# Antibody Fv variants against an actinomycete DEAD/DEAH box helicase

Target, a DEAD/DEAH box helicase sequence from Actinomycetes: MVLAAADPANAYGAALPWPEPPEGAGHKPGRKAGSLVVLVDGDLTLYMERGGKTLLAWPTDPEDPSLRAAAEALANAARAGALGTVTVERTNGVSALTSPLGRALESAGFNATPRGLRLRA

Starting Fv (heavy chain H:, light chain L:, each numbered sequentially; target residues carry no prefix): VH: QVQLQESGPGLVKPSETLSLTCTVSGYSISIDDWLGWIRQPPGKGLEWIGSILVGGPTFYNPSLKTRVTISVDTSKNQFSLKLSSVTAADTAVYYCARLKQDFRDYYSDSWPTPDIWGQGTMVTVSS VL: QSALTQPPSASGSPGQSVTISCTGTSSDVGNLDYASWYQQHPGKAPKLMIYEVSKRPSGVPDRFSGSKSGNTASLTVSGLQAEDEADYYCSSEENGEPTVFGGGTKLTVL

All structures and binding changes below were predicted by computation, and none was measured.

## 1. H:Pro57Gly

H:Pro57, in CDR-H2, rested against target Leu97. Compared with the starting design, which served as the first template, the predicted outcome of H:Pro57Gly was a large loss. No reliable complex emerged. Glycine removes a nonpolar ring and frees the backbone, either of which could have unsettled the loop.

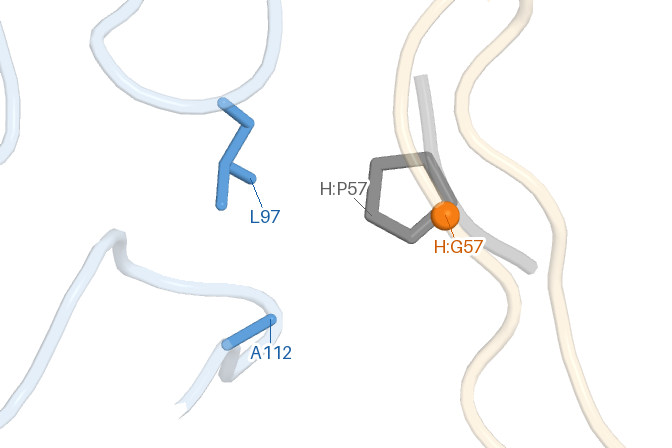
H:Pro57Gly near target Leu97 and Ala112, with the old side chain gray, the new residue orange and the target blue. In every panel, a dashed line is a polar contact in that particular model; some don't hold up in repeat predictions, and the text doesn't count them.

## 2. H:Asp32Asn and H:Pro57Ser

H:Asp32, in CDR-H1, hydrogen-bonded to target Thr98, beside the contact between H:Pro57 and Leu97. With H:Asp32Asn and H:Pro57Ser, the modelled hold on the target loosened greatly. The binder again could not be placed with confidence. Losing the proline may have been enough, as in variant 1, so the effect of the asparagine remained unknown.

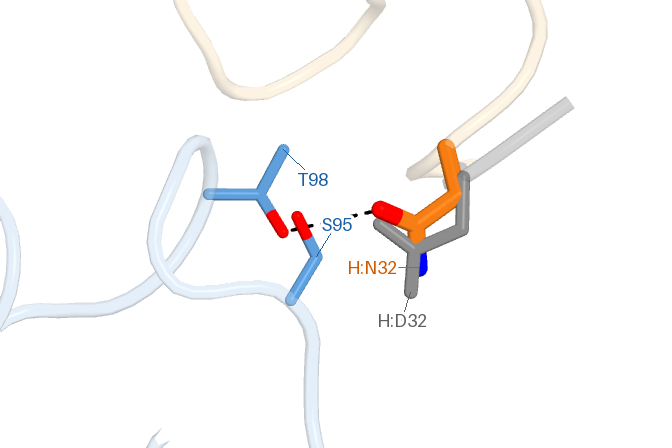
H:Asp32Asn with target Ser95 and Thr98.

## 3. H:Asp109Ser

H:Asp109, in CDR-H3, formed a salt bridge with target Lys53 but lay close to the like charge of Glu89. H:Asp109Ser yielded a binder predicted to grip far more firmly, and it became the template.

Serine hydrogen-bonded to both Lys53 and Glu89. Its neutral hydroxyl can donate and accept hydrogen bonds, so it probably suited this mixed pair while relieving the repulsion. Elsewhere, H:Trp34 reached Leu97 and the H:Tyr106 backbone bonded to Thr54, while H:Tyr107 lost its backbone bond to Lys53.

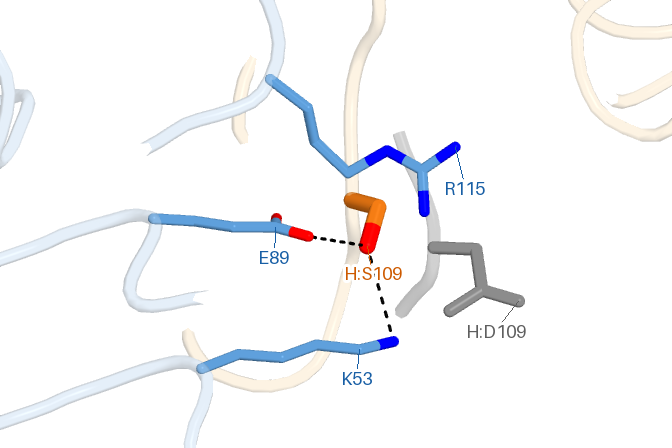
H:Asp109Ser with target Lys53, Glu89 and Arg115.

## 4. H:Ile31Arg and H:Tyr107Arg

In the template, H:Ile31 of CDR-H1 had no lasting contact, and H:Tyr107 only grazed target Lys32, Glu49, Lys53 and Arg90. Introduced together, H:Ile31Arg and H:Tyr107Arg improved the predicted affinity, and both were carried forward.

H:Arg31 lay against Thr98 and hydrogen-bonded to its backbone, whereas H:Arg107 found no consistent partner. H:Phe103 gained contact with Val94 and Ser95, and H:Pro112 left Pro114. The new bond to Thr98 was a plausible contributor, but neither mutation was tested alone.

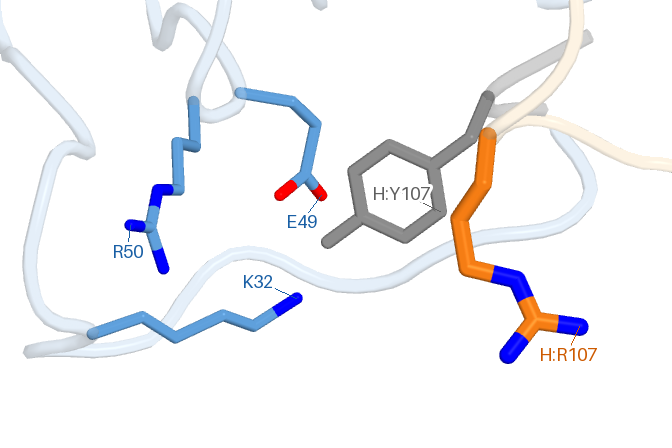
H:Tyr107Arg with target Lys32, Glu49 and Arg50.

## 5. H:Phe103Gly

H:Phe103, in CDR-H3, lay against target Arg90, Val94 and Ser95 and made a backbone hydrogen bond to Arg90. The modelled complex suggested that H:Phe103Gly greatly weakened binding relative to the template.

Glycine kept none of these contacts, and H:Asp105 also lost its backbone bond to Arg90. The ring had probably both covered this target loop and steadied CDR-H3 against it.

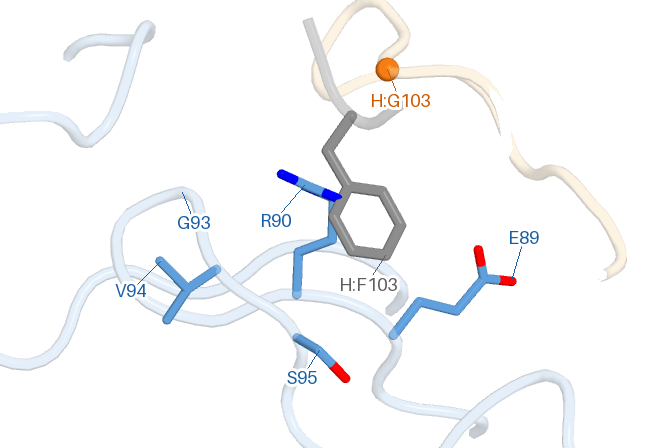
H:Phe103Gly with target Glu89, Arg90, Gly93, Val94 and Ser95.

## 6. H:Tyr106Arg

H:Tyr106, in CDR-H3, leaned on target His27 and Glu49, and its backbone bonded to Thr54. With the template as the baseline, H:Tyr106Arg lowered the predicted affinity.

Arginine still touched His27 and formed a salt bridge with Glu49, but it sat near the positive Lys32, and the Thr54 bond was gone. The new charge pair apparently did not make up for the lost aromatic packing and backbone bond.

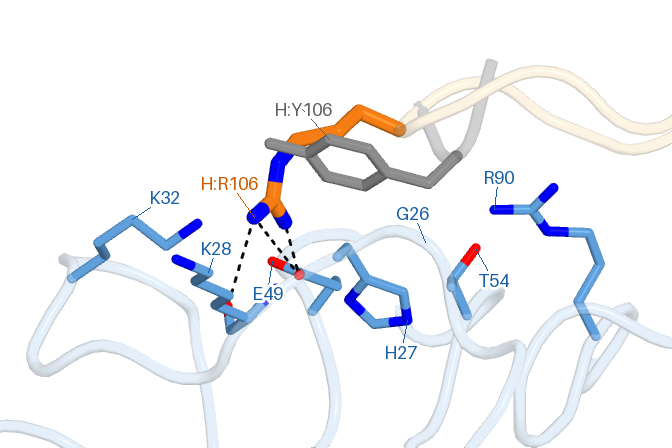
H:Tyr106Arg amid target His27, Lys32, Glu49 and Thr54.

## 7. H:Phe59Asn and L:Glu97Phe

H:Phe59, in CDR-H2, covered target Leu97, Ala112, Thr113 and Pro114, while L:Glu97, in CDR-L3, had no persistent contact. For H:Phe59Asn with L:Glu97Phe, the computed outcome was a large loss against the template.

The predicted pose was too uncertain to assign contacts. A small polar amide would be a poor cover for that largely nonpolar patch, though the light-chain mutation may have shared the blame.

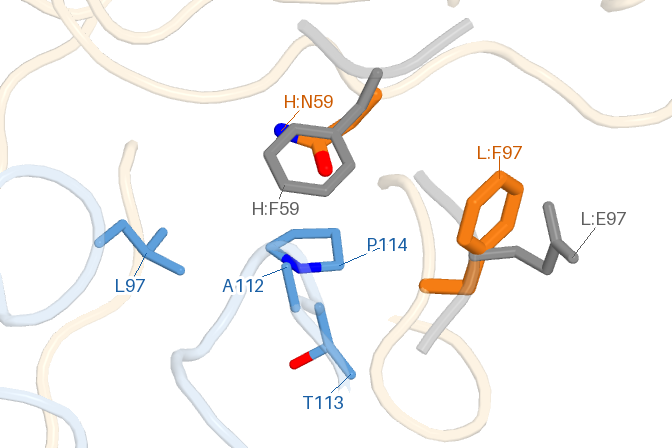
H:Phe59Asn and L:Glu97Phe, with target Leu97, Ala112, Thr113 and Pro114.

## 8. H:Phe59Leu

H:Phe59, whose ring spanned the patch from target Leu97 to Pro114, was next changed alone. With H:Phe59Leu, the predicted hold was much looser than the template's.

Leucine kept Ala112, Thr113 and Pro114 but fell short of Leu97, and a new contact between H:Pro57 and Ala112 did not compensate. Hydrophobicity alone seemed insufficient here, and the reach and flat face of the ring probably mattered.

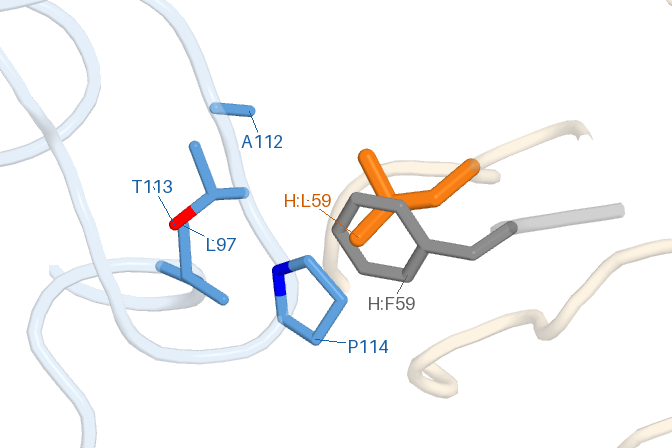
H:Phe59Leu with target Leu97, Ala112, Thr113 and Pro114.

## 9. H:Phe103Pro and L:Gly96Ser

H:Phe103 engaged target Arg90, Val94 and Ser95, and L:Gly96, in CDR-L3, merely brushed Thr113, Pro114 and Arg118. H:Phe103Pro with L:Gly96Ser gave a binder expected to grip less firmly than the template.

Proline kept only the packing against Arg90, without the backbone bond. L:Ser96 touched Thr113 and hydrogen-bonded to Arg118. Given variant 5, losing the aromatic ring was the likelier cause, although the mutations were not separated.

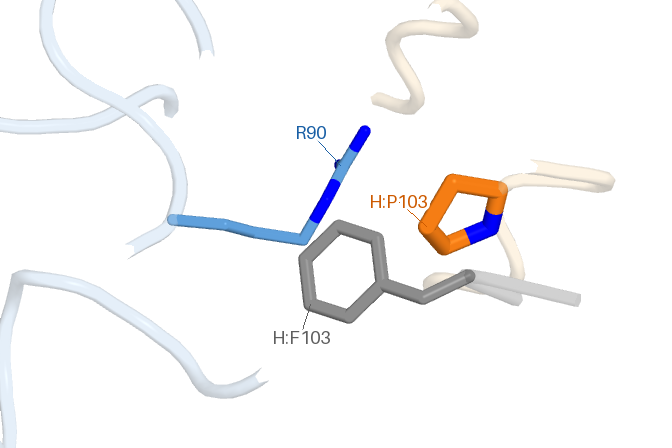
H:Phe103Pro beside target Arg90, with the old binder superimposed on the new pose.

## 10. L:Pro98Asn

L:Pro98, in CDR-L3, made no sustained contact with the target. L:Pro98Asn improved the predicted affinity, and this variant became the template.

Asparagine made no lasting contact either, but neighbouring L:Glu97 gained a salt bridge with target Arg118. Removing the proline may have let the loop settle differently. H:Pro57 also reached Ala112, and the H:Tyr106 backbone bonded to Arg90. H:Phe103 still lay against Arg90 but gave up its backbone bond there, along with Val94 and Ser95, suggesting that these were dispensable.

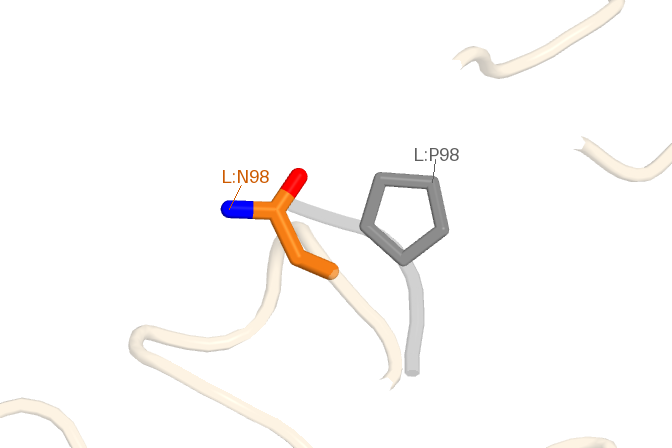
L:Pro98Asn, with no target residue near enough to be drawn.

## 11. H:Tyr106Arg

In the new template, H:Tyr106 touched target His27 and Glu49 and made backbone bonds to Thr54 and Arg90. The model suggested that H:Tyr106Arg loosened binding in this background too.

The His27 contact remained and the Glu49 salt bridge formed, but the backbone bonds vanished, as did those from H:Asp105 and H:Ser108 to Arg90. No clash of charge with Lys32 appeared this time, so poorer seating of the loop was the better explanation for both results.

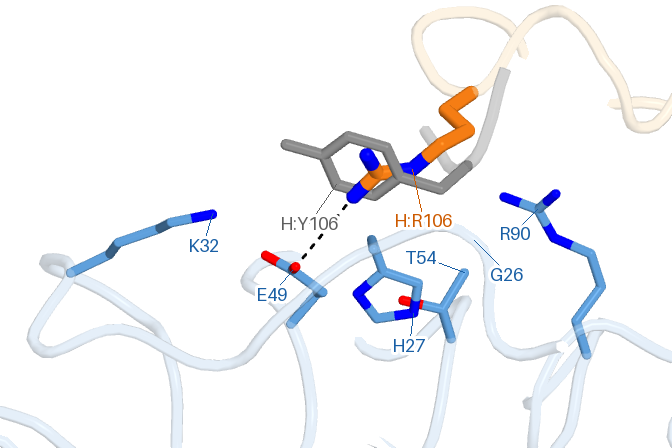
H:Tyr106Arg amid target His27, Glu49, Thr54 and Arg90.

## 12. H:Tyr106Pro

H:Tyr106, with its ring against target His27 and Glu49 and its backbone bonded to Thr54 and Arg90, was replaced again. Relative to the template, H:Tyr106Pro lowered the computed affinity.

Proline retained His27 and the Thr54 bond but lost Glu49 and the Arg90 bond. Its small ring probably covered too little of the site.

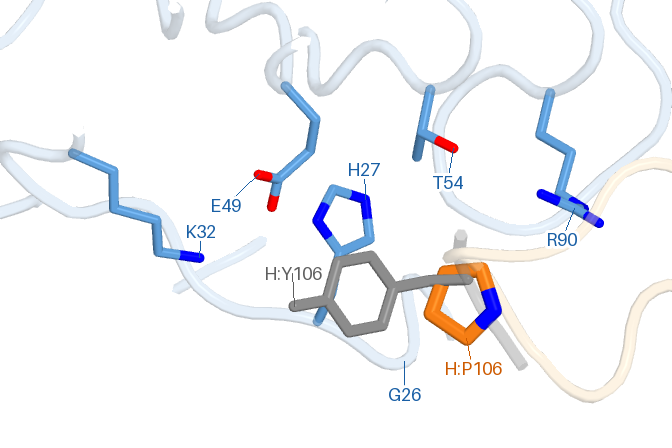
H:Tyr106Pro amid target His27, Glu49, Thr54 and Arg90.

## 13. H:Gly56Phe

H:Gly56, in CDR-H2, only skimmed target Leu97 and Thr98. The predicted outcome of H:Gly56Phe was a loss against the template.

Phenylalanine reached Leu97, Glu106 and Ala112 of the target, but H:Pro57 lost both Leu97 and Ala112. The added bulk seemed to displace a useful neighbour, and the loop may also have needed the backbone freedom of glycine.

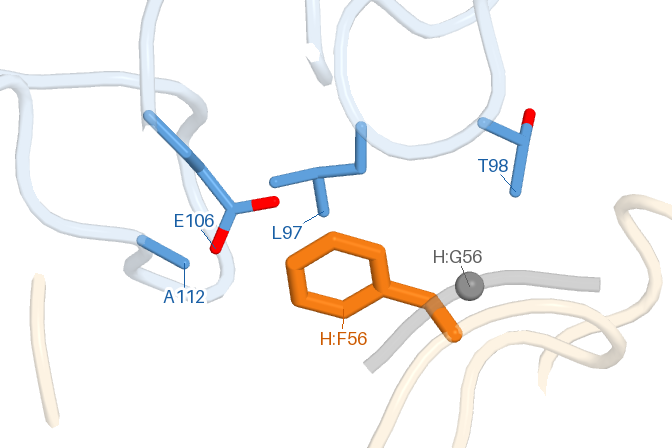
H:Gly56Phe with target Leu97, Thr98, Glu106 and Ala112.

## 14. H:Tyr106Trp

H:Tyr106 sat against target His27 and Glu49, with backbone bonds to Thr54 and Arg90. With H:Tyr106Trp, the modelled hold was essentially unchanged, and the template kept its tyrosine.

Tryptophan lay against His27, Glu49 and Thr54 and preserved the Thr54 bond, though not the one to Arg90. Set beside arginine and proline, this suggested that a broad aromatic face mattered more than the tyrosine hydroxyl.

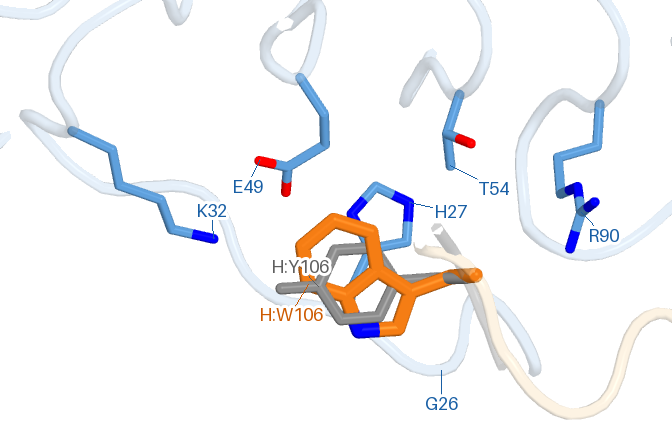
H:Tyr106Trp amid target His27, Glu49, Thr54 and Arg90.

## 15. H:Ser108Val

H:Ser108, in CDR-H3, hydrogen-bonded to target Arg90 through its backbone. H:Ser108Val yielded a binder predicted to grip about as firmly as the template, and it was not adopted.

Valine kept the bond, which probably explained the tolerance. H:Phe103 regained Val94, Ser95 and its Arg90 backbone bond, while H:Tyr106 lost its own Arg90 bond and H:Pro57 left Ala112.

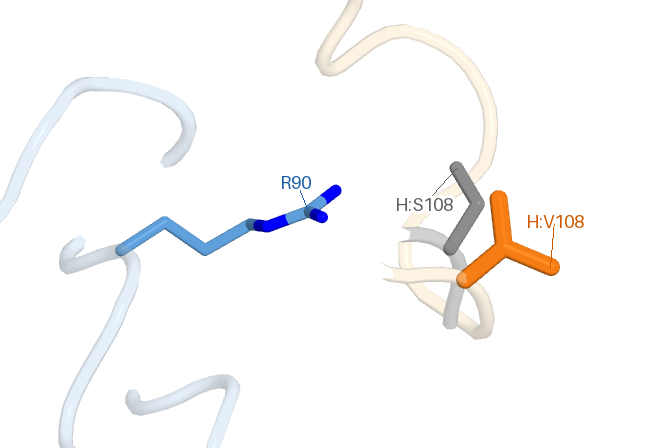
H:Ser108Val beside target Arg90.

## The final design and what the target favors

The best design was variant 10, carrying H:Ile31Arg, H:Tyr107Arg, H:Asp109Ser and L:Pro98Asn. Its interface was modelled with confidence, and its predicted binding was far better than that of the starting Fv.

Final sequence: VH: QVQLQESGPGLVKPSETLSLTCTVSGYSISRDDWLGWIRQPPGKGLEWIGSILVGGPTFYNPSLKTRVTISVDTSKNQFSLKLSSVTAADTAVYYCARLKQDFRDYRSSSWPTPDIWGQGTMVTVSS VL: QSALTQPPSASGSPGQSVTISCTGTSSDVGNLDYASWYQQHPGKAPKLMIYEVSKRPSGVPDRFSGSKSGNTASLTVSGLQAEDEADYYCSSEENGENTVFGGGTKLTVL

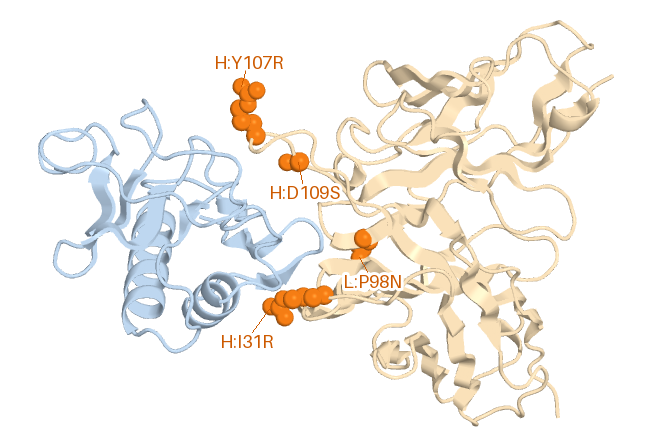
The whole final complex, with the target pale blue, the binder pale orange and the side chains that differ from the start as orange spheres.

On the largely nonpolar surface around target Leu97, Ala112 and Pro114, the predictions favored phenylalanine at H:59 and proline at H:57, with glycine left at H:56. H:Trp34, H:Leu53 and H:Trp111 also lined this surface but were never varied. At its edge, H:Arg31 and H:Asp32 hydrogen-bonded to Thr98.

In CDR-H3, the predictions favored phenylalanine at H:103 against Arg90, tyrosine or tryptophan at H:106 against His27 and Glu49, and a small neutral hydroxyl at H:109 between Lys53 and Glu89. H:108 bonded through its backbone and accepted either serine or valine. On the light chain, L:Glu93 and L:Glu97 paired with Arg115 and Arg118, the latter once asparagine had replaced proline at L:98.

The predictions argued against shrinking the contacting aromatic residues, removing H:Pro57 or crowding it from H:56. They also disfavored a charged side chain at H:106 or H:109, where the target presents both charges close together and each of the charged residues modelled did worse than a neutral one despite forming a salt bridge.